Varying a minibinder against a mitochondrial import translocase subunit

The binder covered two helices and their connecting loop on a mitochondrial import inner membrane translocase subunit from core chlorophytes. The helices presented a hydrophobic strip bordered by polar and charged side chains. All structures and binding outcomes here were computational estimates, and none was measured.

Target sequence: MSGSEEKISPELQQFLLNEQAKAQMQQTVARLTDTCWDKCVGTPGRSLGSREEACLSDCAKRFIETTQFIIQRFQQKASAGGGF

Starting binder sequence: MNKTAFEDFLDMYKDLKGKLDPSDPDSQELFKVADKFAEDVAKDLKDPSPASRKKVAEDSKKVYKALNKLIKEGKVSRKLHVQFIVVRIAIQN

Predicted starting complex, target first:
């Protein structure tokens, strides 16, 4: 069972990182869907109205902007030489 | 445009397309506008410009309308429509 553990090629490593990013995006979309549904969609109806669409769009945008802000803050701290 | 979100949209769209009746005119309209949206996103990923982003935004509204009609007809769930709204916002932001 002593297989040689060959170093992962740079091409395979990049592929695996890309697949991880895709999985993370799918989870983000699923969480946003559930969170924004609970905030924006009231009692059951047949279709989404203009107000519900605007609420859902604003909910998704705010989450994405907050996530981007948090990432930038970590990057700024790392550049300043401070640990988090 | 966010390429990873676009790839998620394409997977979701492919799954939905396989569940809809291809002879239904309202489903055919969705396929037309969703295909155009996907084409314009792909062009923007290769060559970003304010004009290409505007085309994507216009296409996104047409996809919303086509999905909303299918919801009124009971062919698509409201939750799935919300999911498509979320992923389209993720692509554009």
């Amino acid at each position: 069972m002593s297989g040689s553990e060959e170093k992962i090629s740079p091409e395979l490593q990049q592929f695996l990182l890309n697949e991880q990013a895709k999985a993370q995006m799918q989870q983000t979309v699923a969480r946003l869907t559930d969170t924004c549904w609970d905030k924006c969609v009231g009692t059951p109806g047949r279709s989404l109205g203009s107000r519900e669409e605007a609420c859902l769009s604003d909910c998704a945008k705010r989450f994405i902007e907050t996530t981007q802000f948090i990432i930038q803050r970590f990057q700024q701290k790392a550049s300043a030489g401070g640990g988090f | 445009m966010n390429k990873t979100a676009f790839e998620d949209f394409l997977d979701m769209y492919k799954d939905l397309k396989g569940k809809l009746d291809p002879s239904d005119p309202d489903s055919q309209e969705l396929f037309k506008v969703a295909d155009k949206f996907a084409e314009d996103v792909a062009k923007d990923l290769k060559d970003p410009s304010p004009a290409s982003r505007k085309k994507v935004a216009e296409d996104s509204k047409k996809v919303y309308k086509a999905l909303n009609k299918l919801i009124k007809e009971g062919k698509v769930s409201r939750k799935l429509h919300v999911q498509f709204i979320v992923v389209r916002i993720a692509i554009q932001n």

The binder's fourth helix lay along target Val29, Leu32, Thr33, Trp37, Leu56 and Ala60. Its first helix met the target around Met25, while its third helix and the start of its fourth reached the target loop from Pore-facing Pro44 to Leu48. Each candidate was made from, and compared with, the parent sequence, meaning the best design up to that point.

The first candidate carried V82A, and computed binding went up sharply. In the binder's fourth helix, Val82 had touched target Thr33, Trp37 and Leu56, and alanine kept Trp37 and Leu56. Binder His81 and Ile85 gained contact with target Glu53, while binder Tyr64 lost its contacts with Glu53 and Leu48. A smaller side chain may have let the helix settle more comfortably beside the bulky tryptophan. V82A was carried forward.

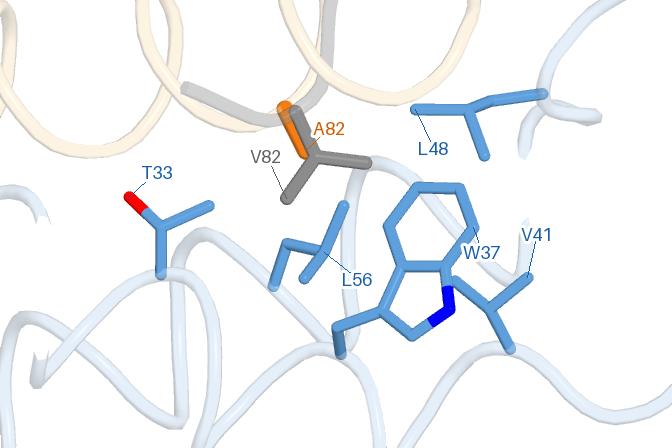
V82A is shown near target Thr33, Trp37 and Leu56, with the old side chain gray, the new one orange and target residues blue. Each close-up shows one of several predicted models, with close polar atoms joined by dashes; some don't hold up in repeat predictions, and the text doesn't count them.

H81V/I85N, also in the fourth helix, ranked worse and was dropped. Valine at binder position 81 still touched target Leu48 but lost the histidine's hydrogen bond to Glu53. Binder Ile85 had rested against target Glu53, Leu56 and Ser57, whereas asparagine offered only a hydrogen bond to Ser57. Either the lost bond or the lost hydrophobic cover for Leu56 could have been responsible.

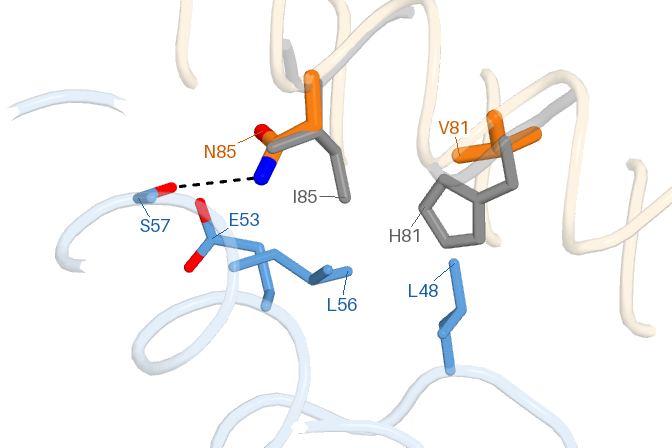
H81V/I85N is shown with target Leu48, Glu53, Leu56 and Ser57.

With V87F, computed binding stayed about level, so the parent sequence was retained. Both side chains reached from the fourth helix to target Val29 alone, suggesting that the larger ring found no extra surface to bury.

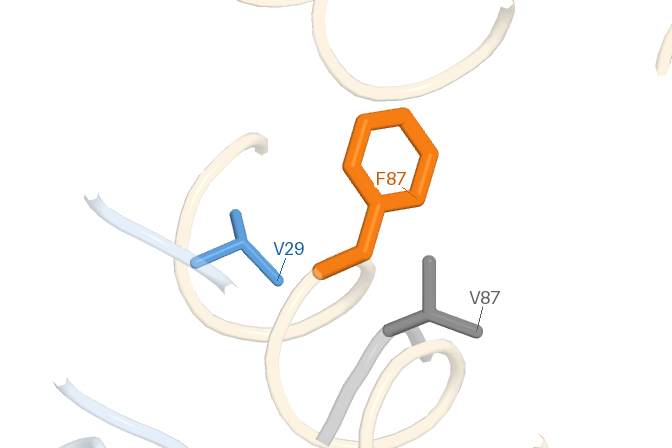
V87F is shown beside target Val29.

The candidate R78F/H81N was predicted to bind far worse and was discarded. Binder Arg78 had lain along target Trp37 and the loop, hydrogen bonding to the backbone of Thr43 and Gly45. Phenylalanine covered the same surface but could not form those bonds. Binder Asn81 lost the bond to target Glu53 and only grazed Leu48. Covering backbone polar groups without giving them a partner is generally costly, although the two mutations were not separated.

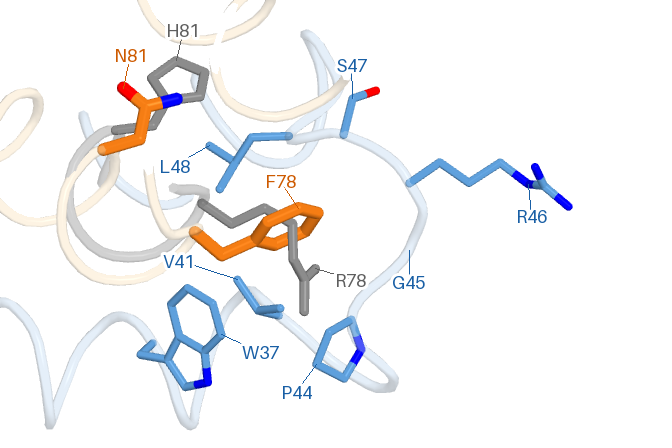
R78F/H81N is shown with target Trp37 and the loop from Pro44 to Leu48.

T4P/I89V ranked about the same as the parent sequence and was not kept. Near the start of the binder's first helix, proline preserved the threonine's contacts with target Ala21 and Met25. In the fourth helix, Val89 still met target Ser57, Ala60 and Lys61 but no longer reached Ile64. Both positions thus retained most of their partners.

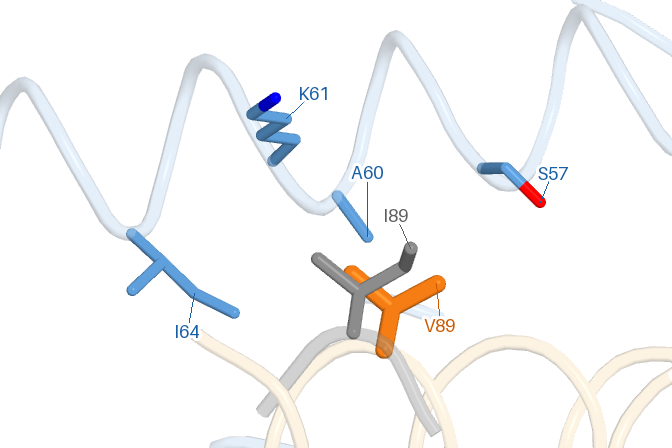
I89V is shown with target Ser57, Ala60, Lys61 and Ile64.

Under R78H/V87A the modelled interface deteriorated, and the parent sequence stood. Binder His78 hydrogen bonded to the backbone of target Gly45 and Arg46 but lacked the arginine's contacts with Trp37, Pro44 and Leu48. Binder Ala87 still touched target Val29. The first helix also gained contact with Val29 while losing contacts with target Lys22 and Met25, so the cost could not be traced to one site.

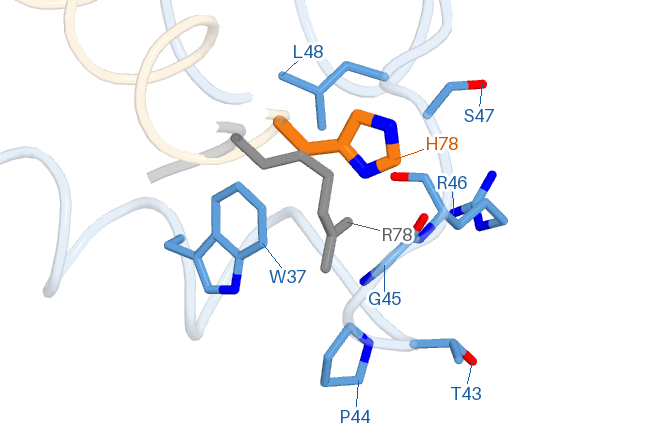
R78H is shown with target Trp37 and residues Thr43 to Leu48.

D8V/A90F was superior by the score. Binder Ala90, in the fourth helix, had only brushed target Met25 and Ile64. Phenylalanine nestled among Met25, Thr28, Val29, Leu32, Phe63 and Ile64, a largely hydrophobic patch spanning both target helices. In the first helix, replacing Asp8 with valine removed a charge, kept contact with target Gln26 and added Met25, and binder Asp11 gained a salt bridge to target Lys22. Burying more nonpolar surface probably helped, though neither mutation was tested alone. Both entered the parent sequence.

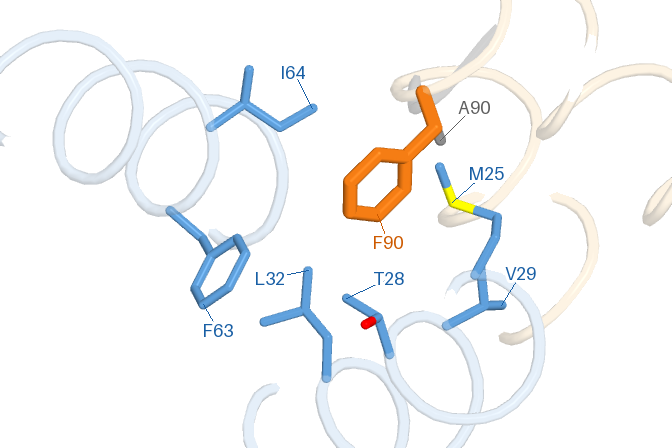
A90F is shown with target Met25, Thr28, Val29, Leu32, Phe63 and Ile64.

I89V on its own left computed binding essentially unchanged and was not adopted. Valine met target Ser57, Ala60 and Lys61 just as isoleucine had, so the extra carbon appeared to contribute little.

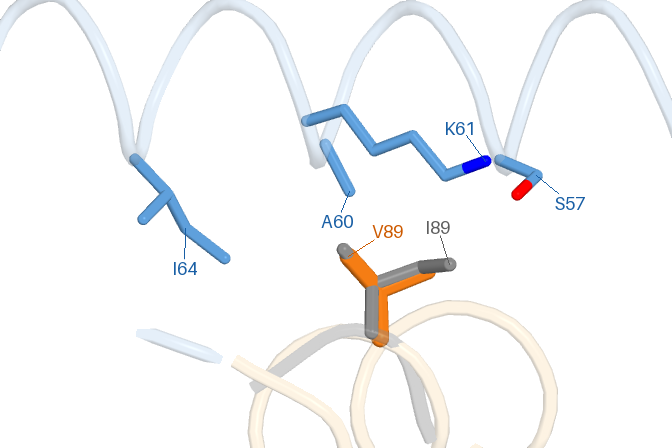
I89V is shown beside target Ser57, Ala60, Lys61 and Ile64.

I71V, in the binder's third helix, ranked better and was carried forward. Isoleucine and valine both touched Ser47 in the target loop, and the contacts did not explain the gain.

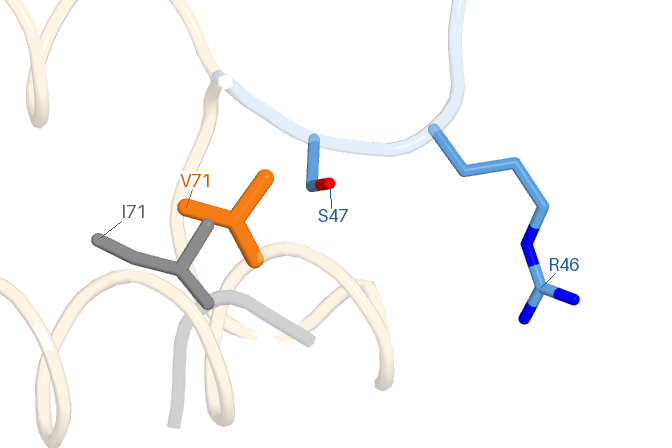
I71V is shown with target Arg46 and Ser47.

With A82H/V87W, computed binding went down steeply, and the pair was rejected. Binder Ala82 had touched only target Trp37 in this parent sequence. Histidine added Thr33, Cys36 and Leu56, including a hydrogen bond to the Thr33 backbone. Binder Trp87 lost target Val29 and found no stable partner, and binder Thr4, Glu7 and Tyr64 also lost contacts. A large residue at position 82 may have wedged the surfaces apart despite touching more of the target. That would agree with V82A, although the tryptophan could also have contributed.

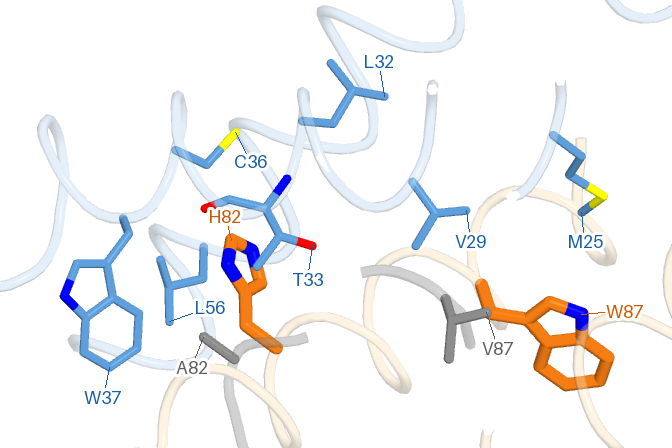
A82H/V87W is shown with target Val29, Thr33, Cys36, Trp37 and Leu56.

I89V was tried on the parent sequence that now held Val71, and the two ranked about equally. Position 89 again kept target Ser57, Ala60 and Lys61. A hydrogen bond from the backbone of binder Asn93 to target Gln68 disappeared without evident cost. Isoleucine stayed.

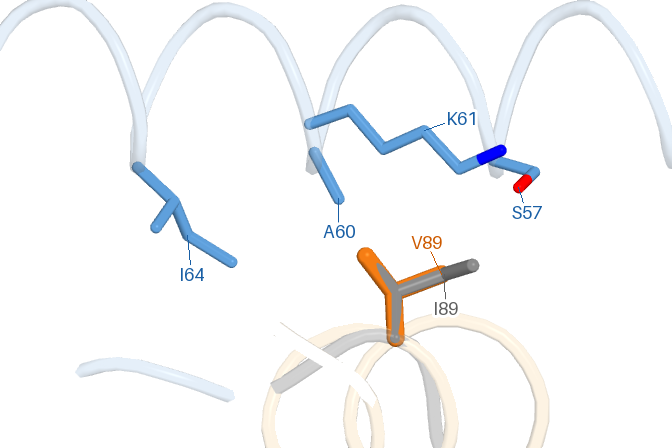
I89V is shown near target Ser57, Ala60, Lys61 and Ile64.

T4I/Q83F was predicted to bind about as well as the parent sequence, which was retained. Binder Ile4 touched target Ala21, Lys22 and Met25, as threonine had. In the fourth helix, Phe83 traded the glutamine's contact with target Thr33 for Val29 and Ala30. Added hydrophobicity seemed to bring little where it merely preserved or exchanged partners.

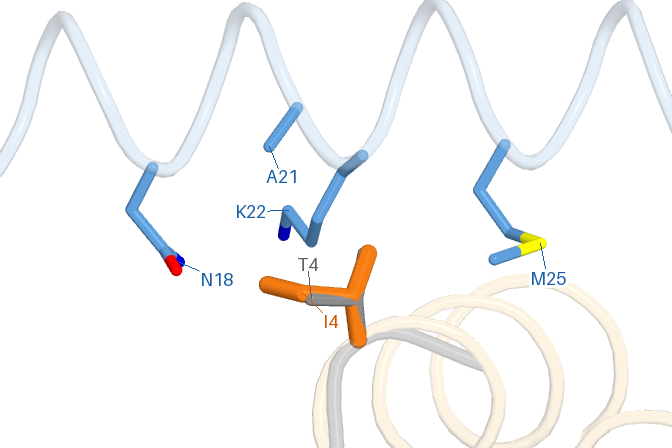
T4I is shown with target Asn18, Ala21, Lys22 and Met25.

With Y64N/R78H, the modelled interface improved. In the third helix, Tyr64 had hydrogen bonded to the backbone of target Leu48 and leaned on Glu53. The smaller Asn64 hydrogen bonded to Glu53, as binder Asn68 now did too. Binder His78 kept the arginine's bond to the target Gly45 backbone and added one to that of Arg46. Unlike in R78H/V87A, it also touched Trp37, Pro44 and Leu48. Histidine's value may therefore have depended on the surrounding sequence, or Y64N may have supplied the gain. Both were carried forward.

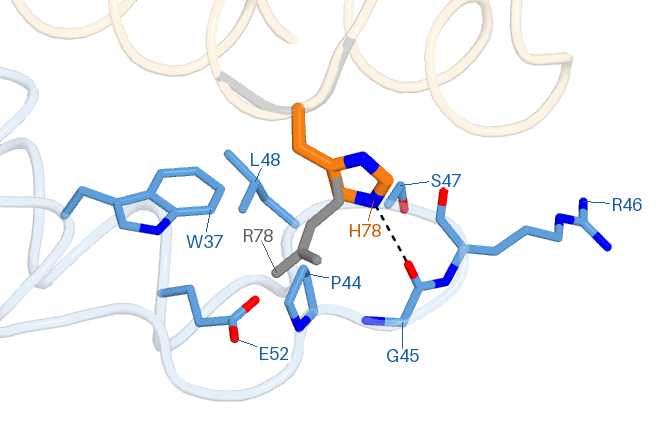
R78H is shown with target Trp37 and the loop from Pro44 to Leu48.

D11Y/V71Q was inferior by the score and was set aside. In the first helix, Asp11 had formed a salt bridge with target Lys22, whereas tyrosine only skimmed Gln26. Binder Gln71 kept contact with target Ser47 and added a hydrogen bond to the Leu48 backbone. Losing the charge pair was a plausible cause, but so was enlarging position 71, where valine had already outranked isoleucine.

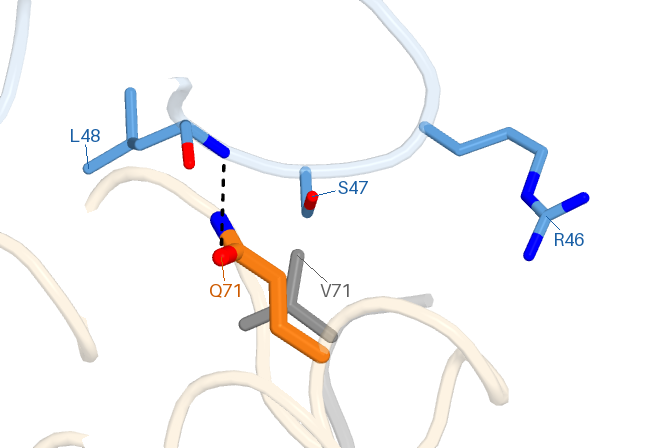
V71Q is shown with target Arg46, Ser47 and Leu48.

E7G made no appreciable difference to computed binding and was not kept. Binder Glu7, in the first helix, had rested against target Lys22, which glycine hardly reached. That contact seemed dispensable, perhaps because binder Asp11 already paired with the lysine.

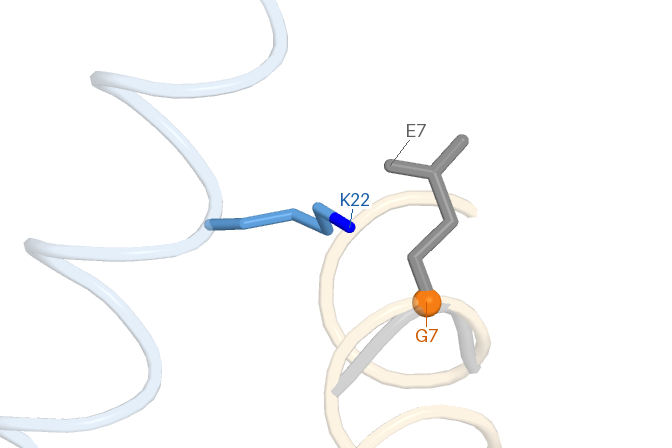
E7G is shown beside target Lys22.

N68D/Q83E ranked about level with the parent sequence and did not replace it. In the third helix, Asn68 had hydrogen bonded to target Glu53 and the Leu48 backbone. Aspartate bonded to Ser47 instead and put a negative charge near Glu53. Binder Glu83 made only glancing contact where glutamine had rested on target Thr33, but binder Lys79 gained contacts with Thr33 and Asp34, so gains and losses may have balanced.

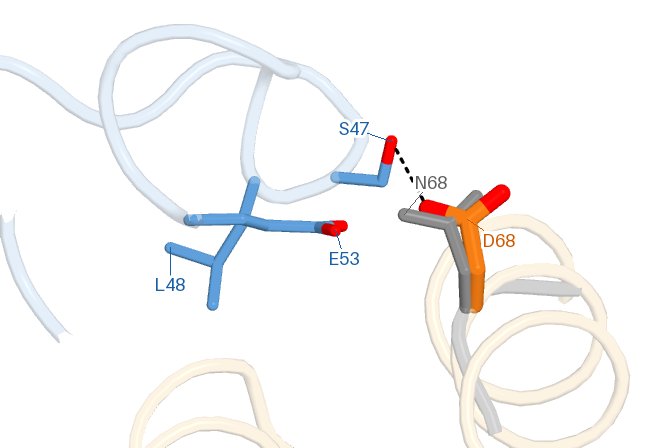
N68D is shown with target Ser47, Leu48 and Glu53.

The best design overall was the Y64N/R78H candidate, which carried D8V/Y64N/I71V/R78H/V82A/A90F relative to the start. It was predicted to bind far better than the starting binder, and its interface was modelled with confidence.

Final binder sequence: MNKTAFEVFLDMYKDLKGKLDPSDPDSQELFKVADKFAEDVAKDLKDPSPASRKKVAEDSKKVNKALNKLVKEGKVSHKLHAQFIVVRIFIQN

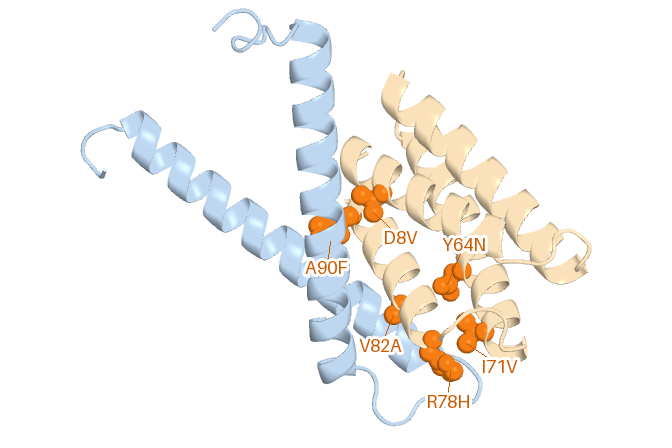
The final complex is shown with the target pale blue, the binder pale orange and the side chains that differ from the start as orange spheres.

Against this target, the predictions favored a fourth helix whose side chains matched the available room: alanine at binder position 82 beside target Trp37 and, in combination with Val8, phenylalanine at 90 in the patch around target Leu32 and Phe63. Binder Ile85, Val86 and either isoleucine or valine at 89 covered the strip between. Around the target loop, the predictions favored valine at 71 and a residue at 78 able to hydrogen bond to the backbone, with His78 doing best alongside Asn64 facing target Glu53. The best design also kept binder His81 against target Leu48 and binder Asp11 paired with target Lys22. Binder positions 4, 7 and 83 tolerated the changes tried. The changes to avoid, each inferred from paired mutations, were bulk at 82, a purely nonpolar ring at 78, smaller replacements for His81, a polar residue at 85 and loss of the acid at 11.